# A nanobody against isopentenyl-diphosphate Delta-isomerase

We begin with a nanobody modelled against a surface loop and a neighbouring strand of isopentenyl-diphosphate Delta-isomerase from Actinomycetes. Every structure and every effect on binding here is computed rather than measured.

The target: MSHHDGENEGTSADSGYDDFVILLDDDGNHIGTAPRATVHSQHTPRHLAFSCHVLDVGGRVLVTRRALTKVAWPGVWTNTCCGHPRVGETIIDAAVRRTHQELGLDLDPRRMRVVLPDFSYRATDSGGIVEDEFCPVVVARLSLPEELVELNPDPDEVEEVAWVGWQDMYDLARSMPALLSPWAVEQMLEFGPDLPVVR

The starting nanobody: EVQLVESGGGLVQPGGSLTLSCAASGFTVSSYTIAWYRQAPGKKRELVAGVVISGPDYYMDSVKGRFTISRDNAKNSVYLQMNSLRAEDTAVYYCAARDKRGGLTSPFYWGQGTLVTVSS

A model of the two together, with the target as the first chain:
């Protein structure tokens, strides 16, 4: 989500006009921050992000379609939520914060796990802007079946939502990768066809 | 034209039983997500039980083993059997339904509610 988001990540209540990303060295150490608005270029420095996949009690995954107003990958289907951790924020806490902001969905940290702790990717959008992210991938499990989950998507972030069987999402990523964001494709292929265990 | 009408509320002593009914019109109960919610004075509305397609029916923890949700397709109705009632079950109970074909953000249709009072 926020990997290629041209808009502020914060809400009006916690929004600064300068959202920051955490810069990383080659070993993954925090070496500073940069404003999100100026970090993305043809020479984008490596920075910290996360991706999150939310499962219902039955193992269906919540997928989202990026709002049509987003600068990068508008209208593209992707995983549940992405974002940039703030200074001092754990990956899990960042996922909880952003999922609430983007979808009105309150995750329980006790039912979340970083499943792909070393996932990273580098991609260039159609305008030549580079993303270079160390992007641990979180899986969260809800206690409700999707039929009873209430969502309040932010229309500036999310155009549509759907619940998809895990196997179907994996099969889509494998056979029709052009229909998904490139990071969601890579994450699903790394997960494989079997549902990740979160407890 | 979707309409939901709850009935069966009333005054009951602790340990007693009630059956709530939700009569539906304008749709077939098997094609909708149907749930019971309740709201006690001064509290937020909370999900009590729901009929699910993808697994066992849902129950909130405090009612598991005491409440049973069921449907009767011939009467186009959904029921909540409430046993071993406690004072904390006192609330207005609402039947709610949502057409799955209208998307995940489609609003629930709500009945007017039926009052359950558990008091000695």
């Amino acid at each position: 989500m926020s990997h290629h988001d041209g808009e502020n990540e914060g809400t009006s209540a916690d929004s600064g006009y300068d959202d920051f990303v955490i810069l990383l060295d080659d070993d993954g150490n925090h070496i500073g921050t940069a404003p999100r608005a100026t970090v993305h270029s043809q020479h984008t420095p490596r920075h910290l992000a996360f991706s999150c996949h939310v499962l219902d009690v039955g193992g269906r995954v919540l997928v989202t379609r990026r709002a049509l107003t987003k600068v990068a990958w508008p209208g593209v289907w992707t995983n549940t939520c992405c974002g940039h951790p703030r200074v001092g924020e754990t990956i899990i806490d960042a996922a909880v914060r952003r999922t609430h902001q983007e979808l009105g969905l309150d995750l329980d940290p006790r039912r979340m796990r970083v499943v792909l702790p070393d996932f990273s990717y580098r991609a260039t959008d159609s305008g030549g802007i580079v993303e270079d992210e160390f992007c641990p991938v979180v899986v969260a499990r809800l206690s409700l079946p999707e039929e009873l989950v209430e969502l309040n998507p932010d229309p500036d972030e999310v155009e549509e939502v759907a619940w998809v069987g895990w196997q179907d999402m994996y099969d889509l990523a494998r056979s029709m990768p052009a229909l998904l964001s490139p990071w969601a494709v890579e994450q699903m292929l790394e997960f494989g066809p079997d549902l990740p265990v979160v407890r | 034209e979707v309409q939901l009408v709850e009935s069966g509320g009333g005054l009951v002593q602790p340990g007693g039983s009630l059956t709530l009914s939700c009569a539906a019109s304008g749709f077939t109960v098997s094609s909708y997500t149907i749930a019971w919610y309740r709201q006690a004075p001064g509290k937020k509305r909370e999900l009590v039980a729901g009929v699910v397609i993808s697994g066992p029916d849902y129950y909130m923890d405090s009612v598991k083993g005491r409440f049973t949700i069921s449907r009767d397709n011939a009467k186009n109705s959904v029921y909540l059997q409430m046993n071993s009632l406690r004072a904390e079950d006192t609330a207005v109970y609402y039947c709610a339904a949502r057409d799955k074909r209208g998307g995940l953000t489609s609003p629930f249709y709500w009945g007017q509610g039926t009052l359950v009072t558990v008091s000695s």

Numbering runs sequentially along each chain, not by an antibody scheme, and residues belong to the binder unless I assign them to the target.

At the outset, L47, V52 and Y58 gather around target L148, while T33, V52, S54 and K100 meet target E147, whose backbone accepts a hydrogen bond from R98. Further along CDR3, L104 lies against target V161, A162 and W163, and T105 touches target P153. This design is our first reference, and any variant that beats the reference takes its place.

## The CDRs along the target's loop and strand

We start with D57T in CDR2, and predicted affinity increases. Neither side chain keeps a contact with the target, so there is no direct explanation. Elsewhere, S54 loses its hydrogen bonds, while Y37 bonds to the backbone of target L148, and K44 and R45 form salt bridges with target D106 and E150. We carry T57 forward.

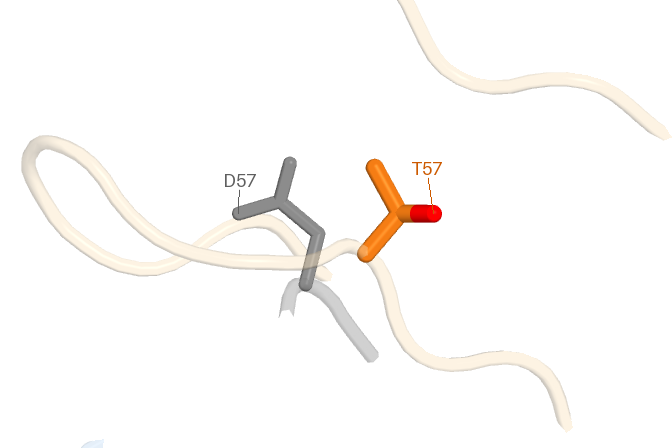
D57T, with the old side chain gray and the new one orange; target residues, blue in close-ups, are too distant to appear here. Each close-up shows one of several predicted models, with close polar atoms joined by dashes; a bond that most other predictions lack is treated as absent in the text.

A35G, in CDR1, is predicted to diminish binding. Both residues only graze target L148, but R98 trades its hydrogen bond to the backbone of target E147 for a salt bridge with target E146. The alanine's methyl group may help support the binding surface, and we keep it.

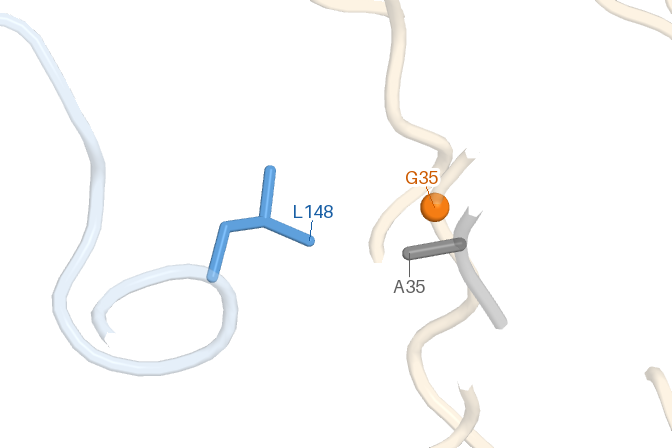
A35G beside target L148.

With T105I in CDR3, predicted affinity is essentially unchanged. Isoleucine retains the contact with target V161 and also reaches target W163, yet the extra hydrophobic contact brings no evident benefit. The reference keeps threonine.

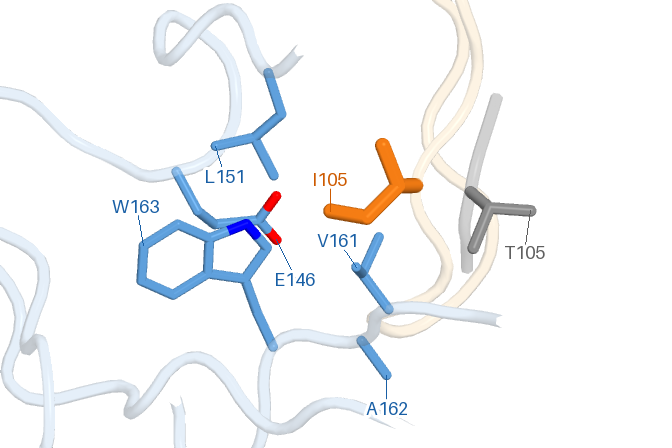
T105I with target E146, L151, V161, A162 and W163.

Now take T33V, V52I, R98I and L104V together: this variant comes out behind in the prediction. The nanobody sits differently, with I98 against target L144, whereas arginine hydrogen-bonds to the backbone of target E147 and V149. An isoleucine side chain cannot make those bonds, which is a plausible cause, though the replacements are not separated. None is kept.

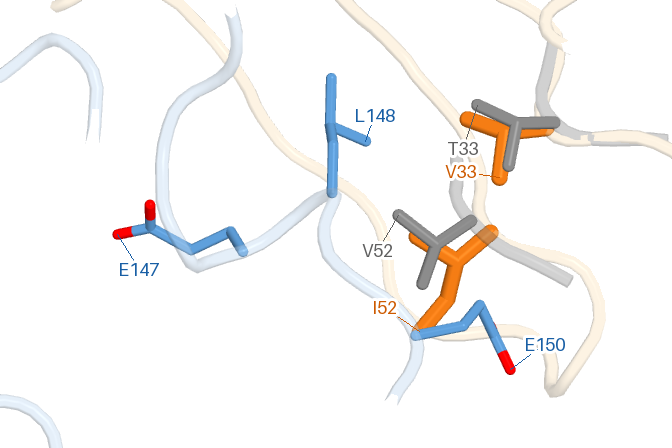
V52I and T33V near target E147, L148 and E150, with the old binder laid onto the new pose.

For T33Y, G50V, L104M and F108Y combined, predicted affinity is far lower. In the reference, T33 rests against target E147 and L148, and the other three make only glancing contacts, G50 with target L148. The variant cannot be placed reliably, so we have no new contacts to read. Crowding around that leucine is one possibility. The reference stands.

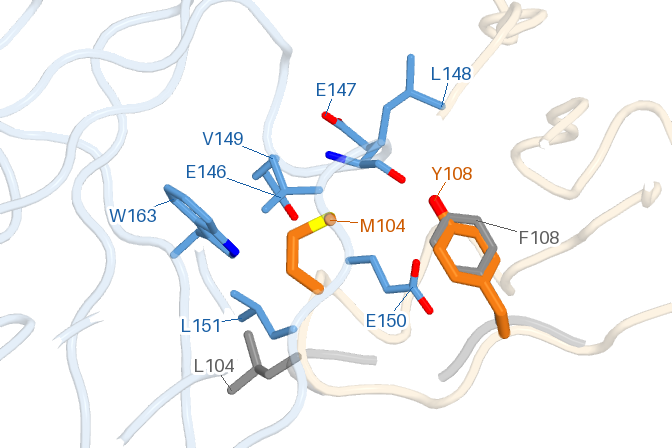
L104M and F108Y laid onto the earlier design's pose, near target residues E146 through L151 and W163.

The combination of V52I, G103L and T105Y is predicted to boost binding. The larger I52 touches target E147 as well as L148. Y105 preserves the contact with target V161 and adds target L151, both lying against it and hydrogen-bonding to its backbone. L103 finds no lasting partner. Fuller coverage of the loop may explain the gain, but we cannot credit any one replacement. All three enter the reference.

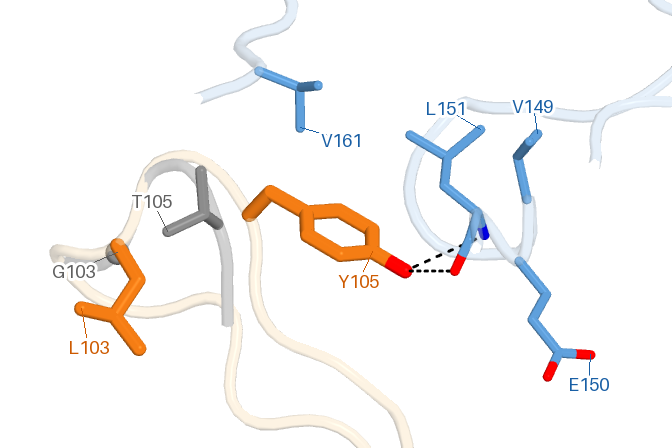
T105Y and G103L with target V149, E150, L151 and V161.

## CDR3 and the surface facing target L148

Next comes P107V, and predicted affinity is higher. Neither residue holds on to the target, but the surrounding contacts rearrange. R98 gains target L148 and a salt bridge with target E150, Y58 reaches target V57, and the salt bridges from K44 and R45 disappear. Perhaps removing proline's backbone constraint lets CDR3 settle differently. This becomes our reference.

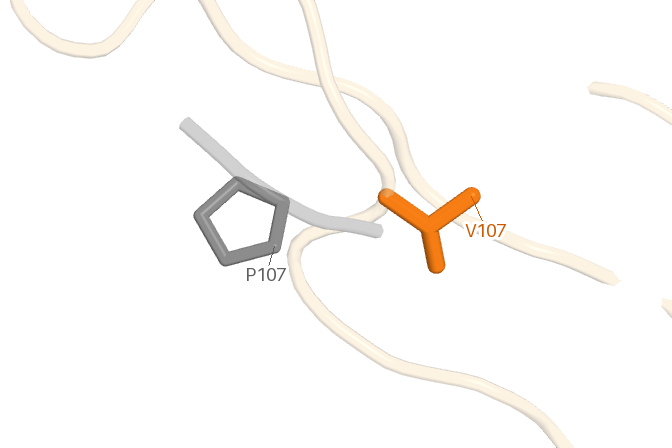
P107V, with the old binder laid onto the new pose and no target residue near enough to draw.

G50L, on its own, is expected to give a much weaker binder. Glycine just brushes target L148, and with leucine no dependable binding pose emerges. I infer that the absence of a side chain leaves room the target needs, which also fits the earlier variant containing G50V. Glycine stays.

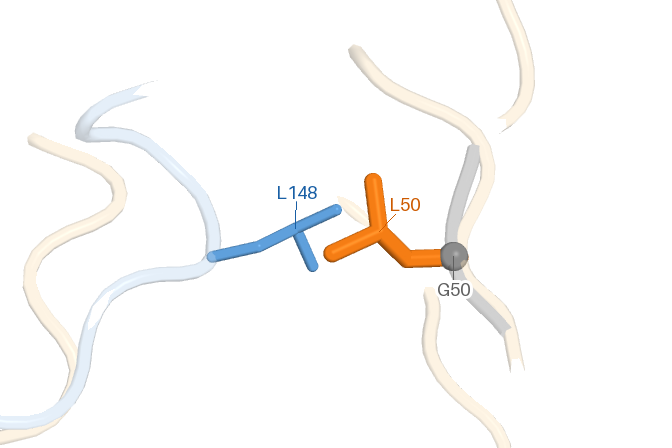
G50L beside target L148, with the variant laid onto the earlier design's pose.

When G50V comes with Y58K, L103Y and Y105L, predicted affinity decreases sharply. In the current reference, Y58 meets target V57, P145 and L148, L103 meets target V161 and A162, and Y105 now lies against target E146 and E147. The variant's placement is too uncertain to say what becomes of these contacts. Filling position 50 is again a suspect, although the other replacements could contribute. We discard the set.

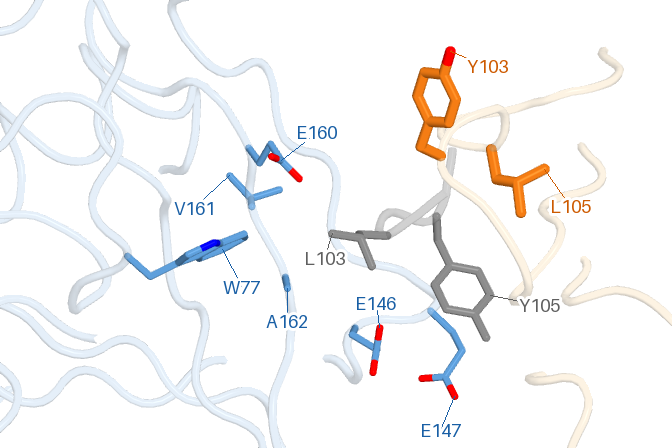
L103Y and Y105L laid onto the earlier design's pose, near target W77, E146, E147, E160, V161 and A162.

The single replacement R98H comes out far behind in the prediction. Arginine hydrogen-bonds to the backbone of target E147 and V149, lies along target L148 and pairs with target E150. Histidine engages only target E147, and the pose shifts, with L103 leaving the strand. Shorter and mostly uncharged, histidine seems unable to span this acidic loop, and a new salt bridge from R45 to target E150 does not make up the difference. We retain R98.

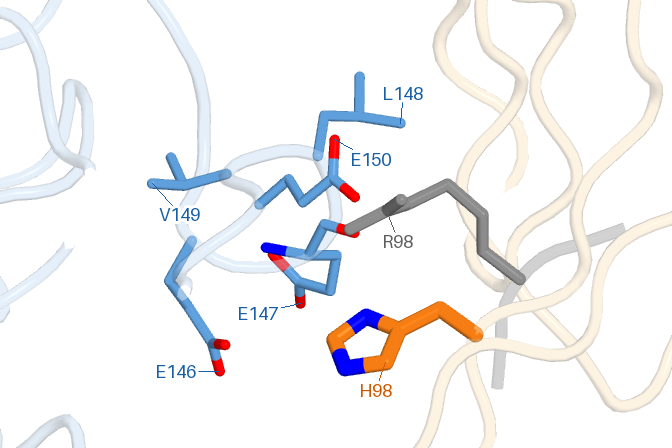
R98H along target residues E146 through E150.

## The flanks of the loop contact

With S31N, P56E, D99R and L104I together, predicted affinity increases. The first three positions have no persistent target contact before or after. At 104, leucine touches target L151 and V161, whereas isoleucine touches only the latter, and L103 loses its own contact with target V161. These contacts do not explain the improvement. All four replacements go forward.

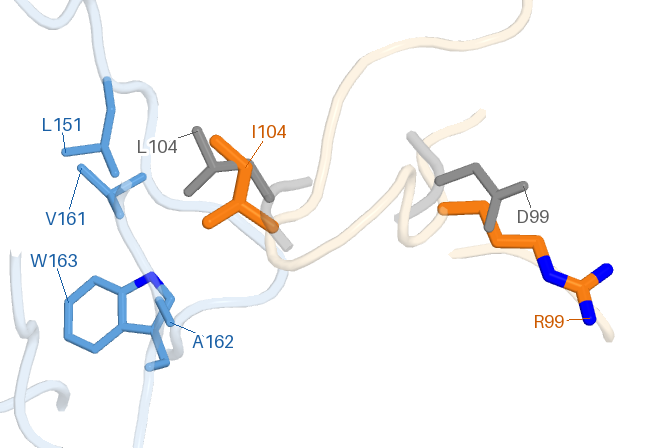
L104I and D99R with target L151, V161, A162 and W163.

A variant carrying N31S, T33V, R99P and Y105L is predicted to diminish binding greatly. V33 keeps threonine's partners, and positions 31 and 99 remain out of steady contact. L105, however, touches target V161 in place of target E146 and E147, while L47, Y58 and M60 each lose a hydrophobic contact. Losing the tyrosine or constraining CDR3 with proline could be responsible. We keep the reference.

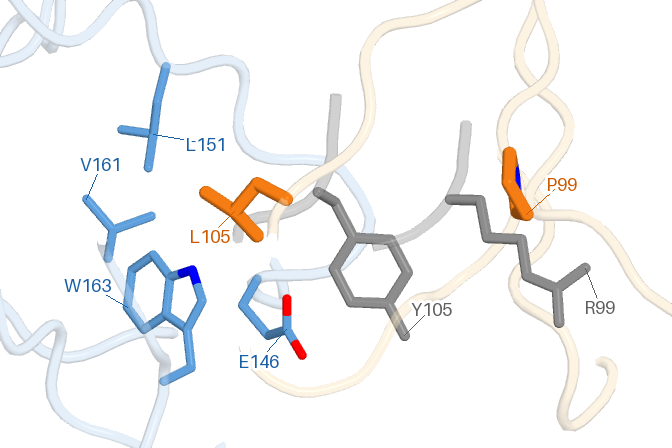
Y105L and R99P near target E146, L151, V161 and W163, with the old binder laid onto the new pose.

For T33M alone, predicted affinity is lower. Threonine touches both target E147 and L148, but methionine reaches only the glutamate. L47 also loses target L148, and Y58 loses target V57, suggesting that a long side chain disturbs the fit of its neighbours. T33 remains.

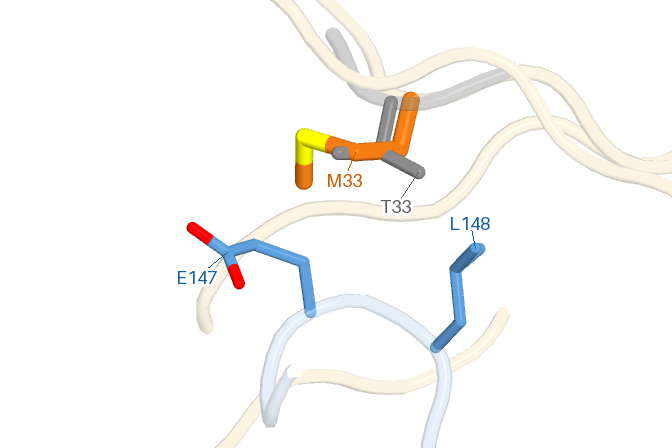
T33M beside target E147 and L148.

V107H is expected to make a weaker binder. Valine skims target E150, and histidine has no consistent partner. Although Y37 gains contact with that glutamate, R98 no longer lies against target L148, and Y58 and M60 lose target V57 and L144, respectively. As with proline, the effect of this position looks indirect. We stay with valine.

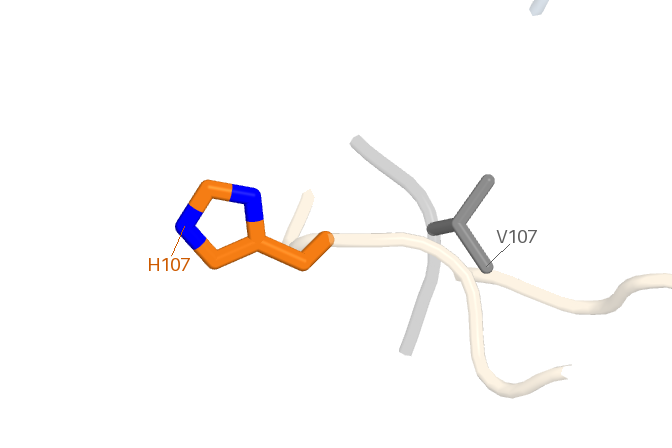
V107H, with the old binder laid onto the new pose and no target residue close enough to show.

With A35S, Y58L and Y105N, predicted affinity decreases steeply. S35, like alanine, scarcely meets target L148. L58 holds target P145 and L148 but misses target V57, and N105 gives up tyrosine's contacts altogether. R98 also loses its salt bridge. Both aromatic rings may help seat the loop, though this variant isolates neither, and it is not adopted.

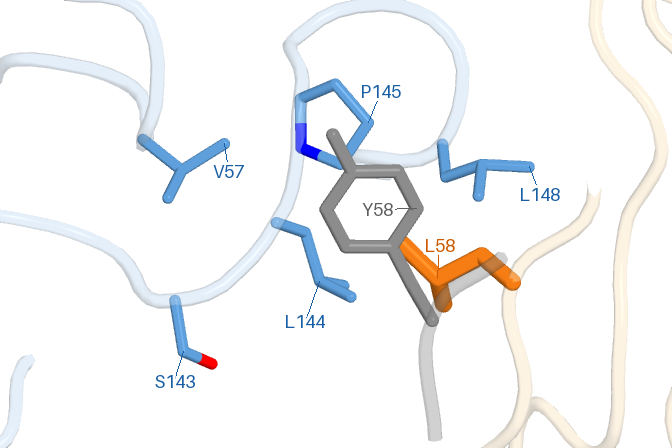
Y58L with target V57, S143, L144, P145 and L148.

## What this target wants from a binder

The best design overall carries S31N, V52I, P56E, D57T, D99R, G103L, L104I, T105Y and P107V. Its predicted affinity is far higher than the starting design's, and its interface is modelled with confidence.

The final sequence: EVQLVESGGGLVQPGGSLTLSCAASGFTVSNYTIAWYRQAPGKKRELVAGVIISGETYYMDSVKGRFTISRDNAKNSVYLQMNSLRAEDTAVYYCAARRKRGLIYSVFYWGQGTLVTVSS

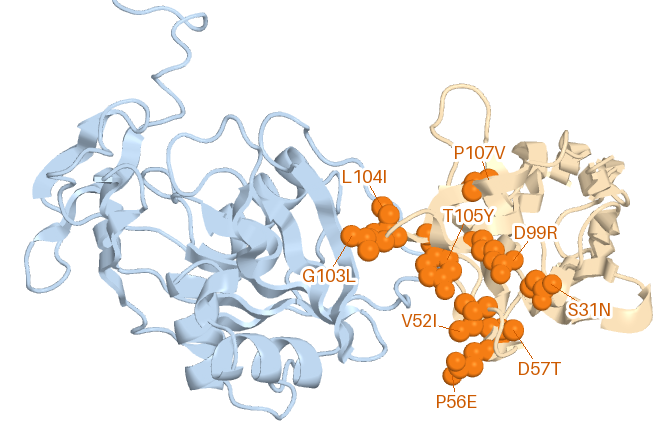
The whole final complex, with the target pale blue, the binder pale orange and side chains that differ from the start as orange spheres.

The predictions favor a binder that wraps the target loop from L144 to E150. At its centre they favor arginine at 98, which combines backbone hydrogen bonds with a salt bridge to target E150, a residue that Y37 also hydrogen-bonds. Around target L148 they favor compact T33 and hydrophobic L47, I52 and Y58, with glycine at 50 and alanine at 35. M60 extends this surface to target L144.

In CDR3, the favored design lays tyrosine at 105 against target E146 and E147, and aliphatic residues at 103 and 104 against target A162 and V161, although these arrived in groups. Threonine at 57 and valine at 107 each improve the prediction with little or no direct contact.

The predictions argue against bulk at 50, a shorter residue at 98, a long one at 33 and, less certainly, removing the tyrosines at 58 and 105.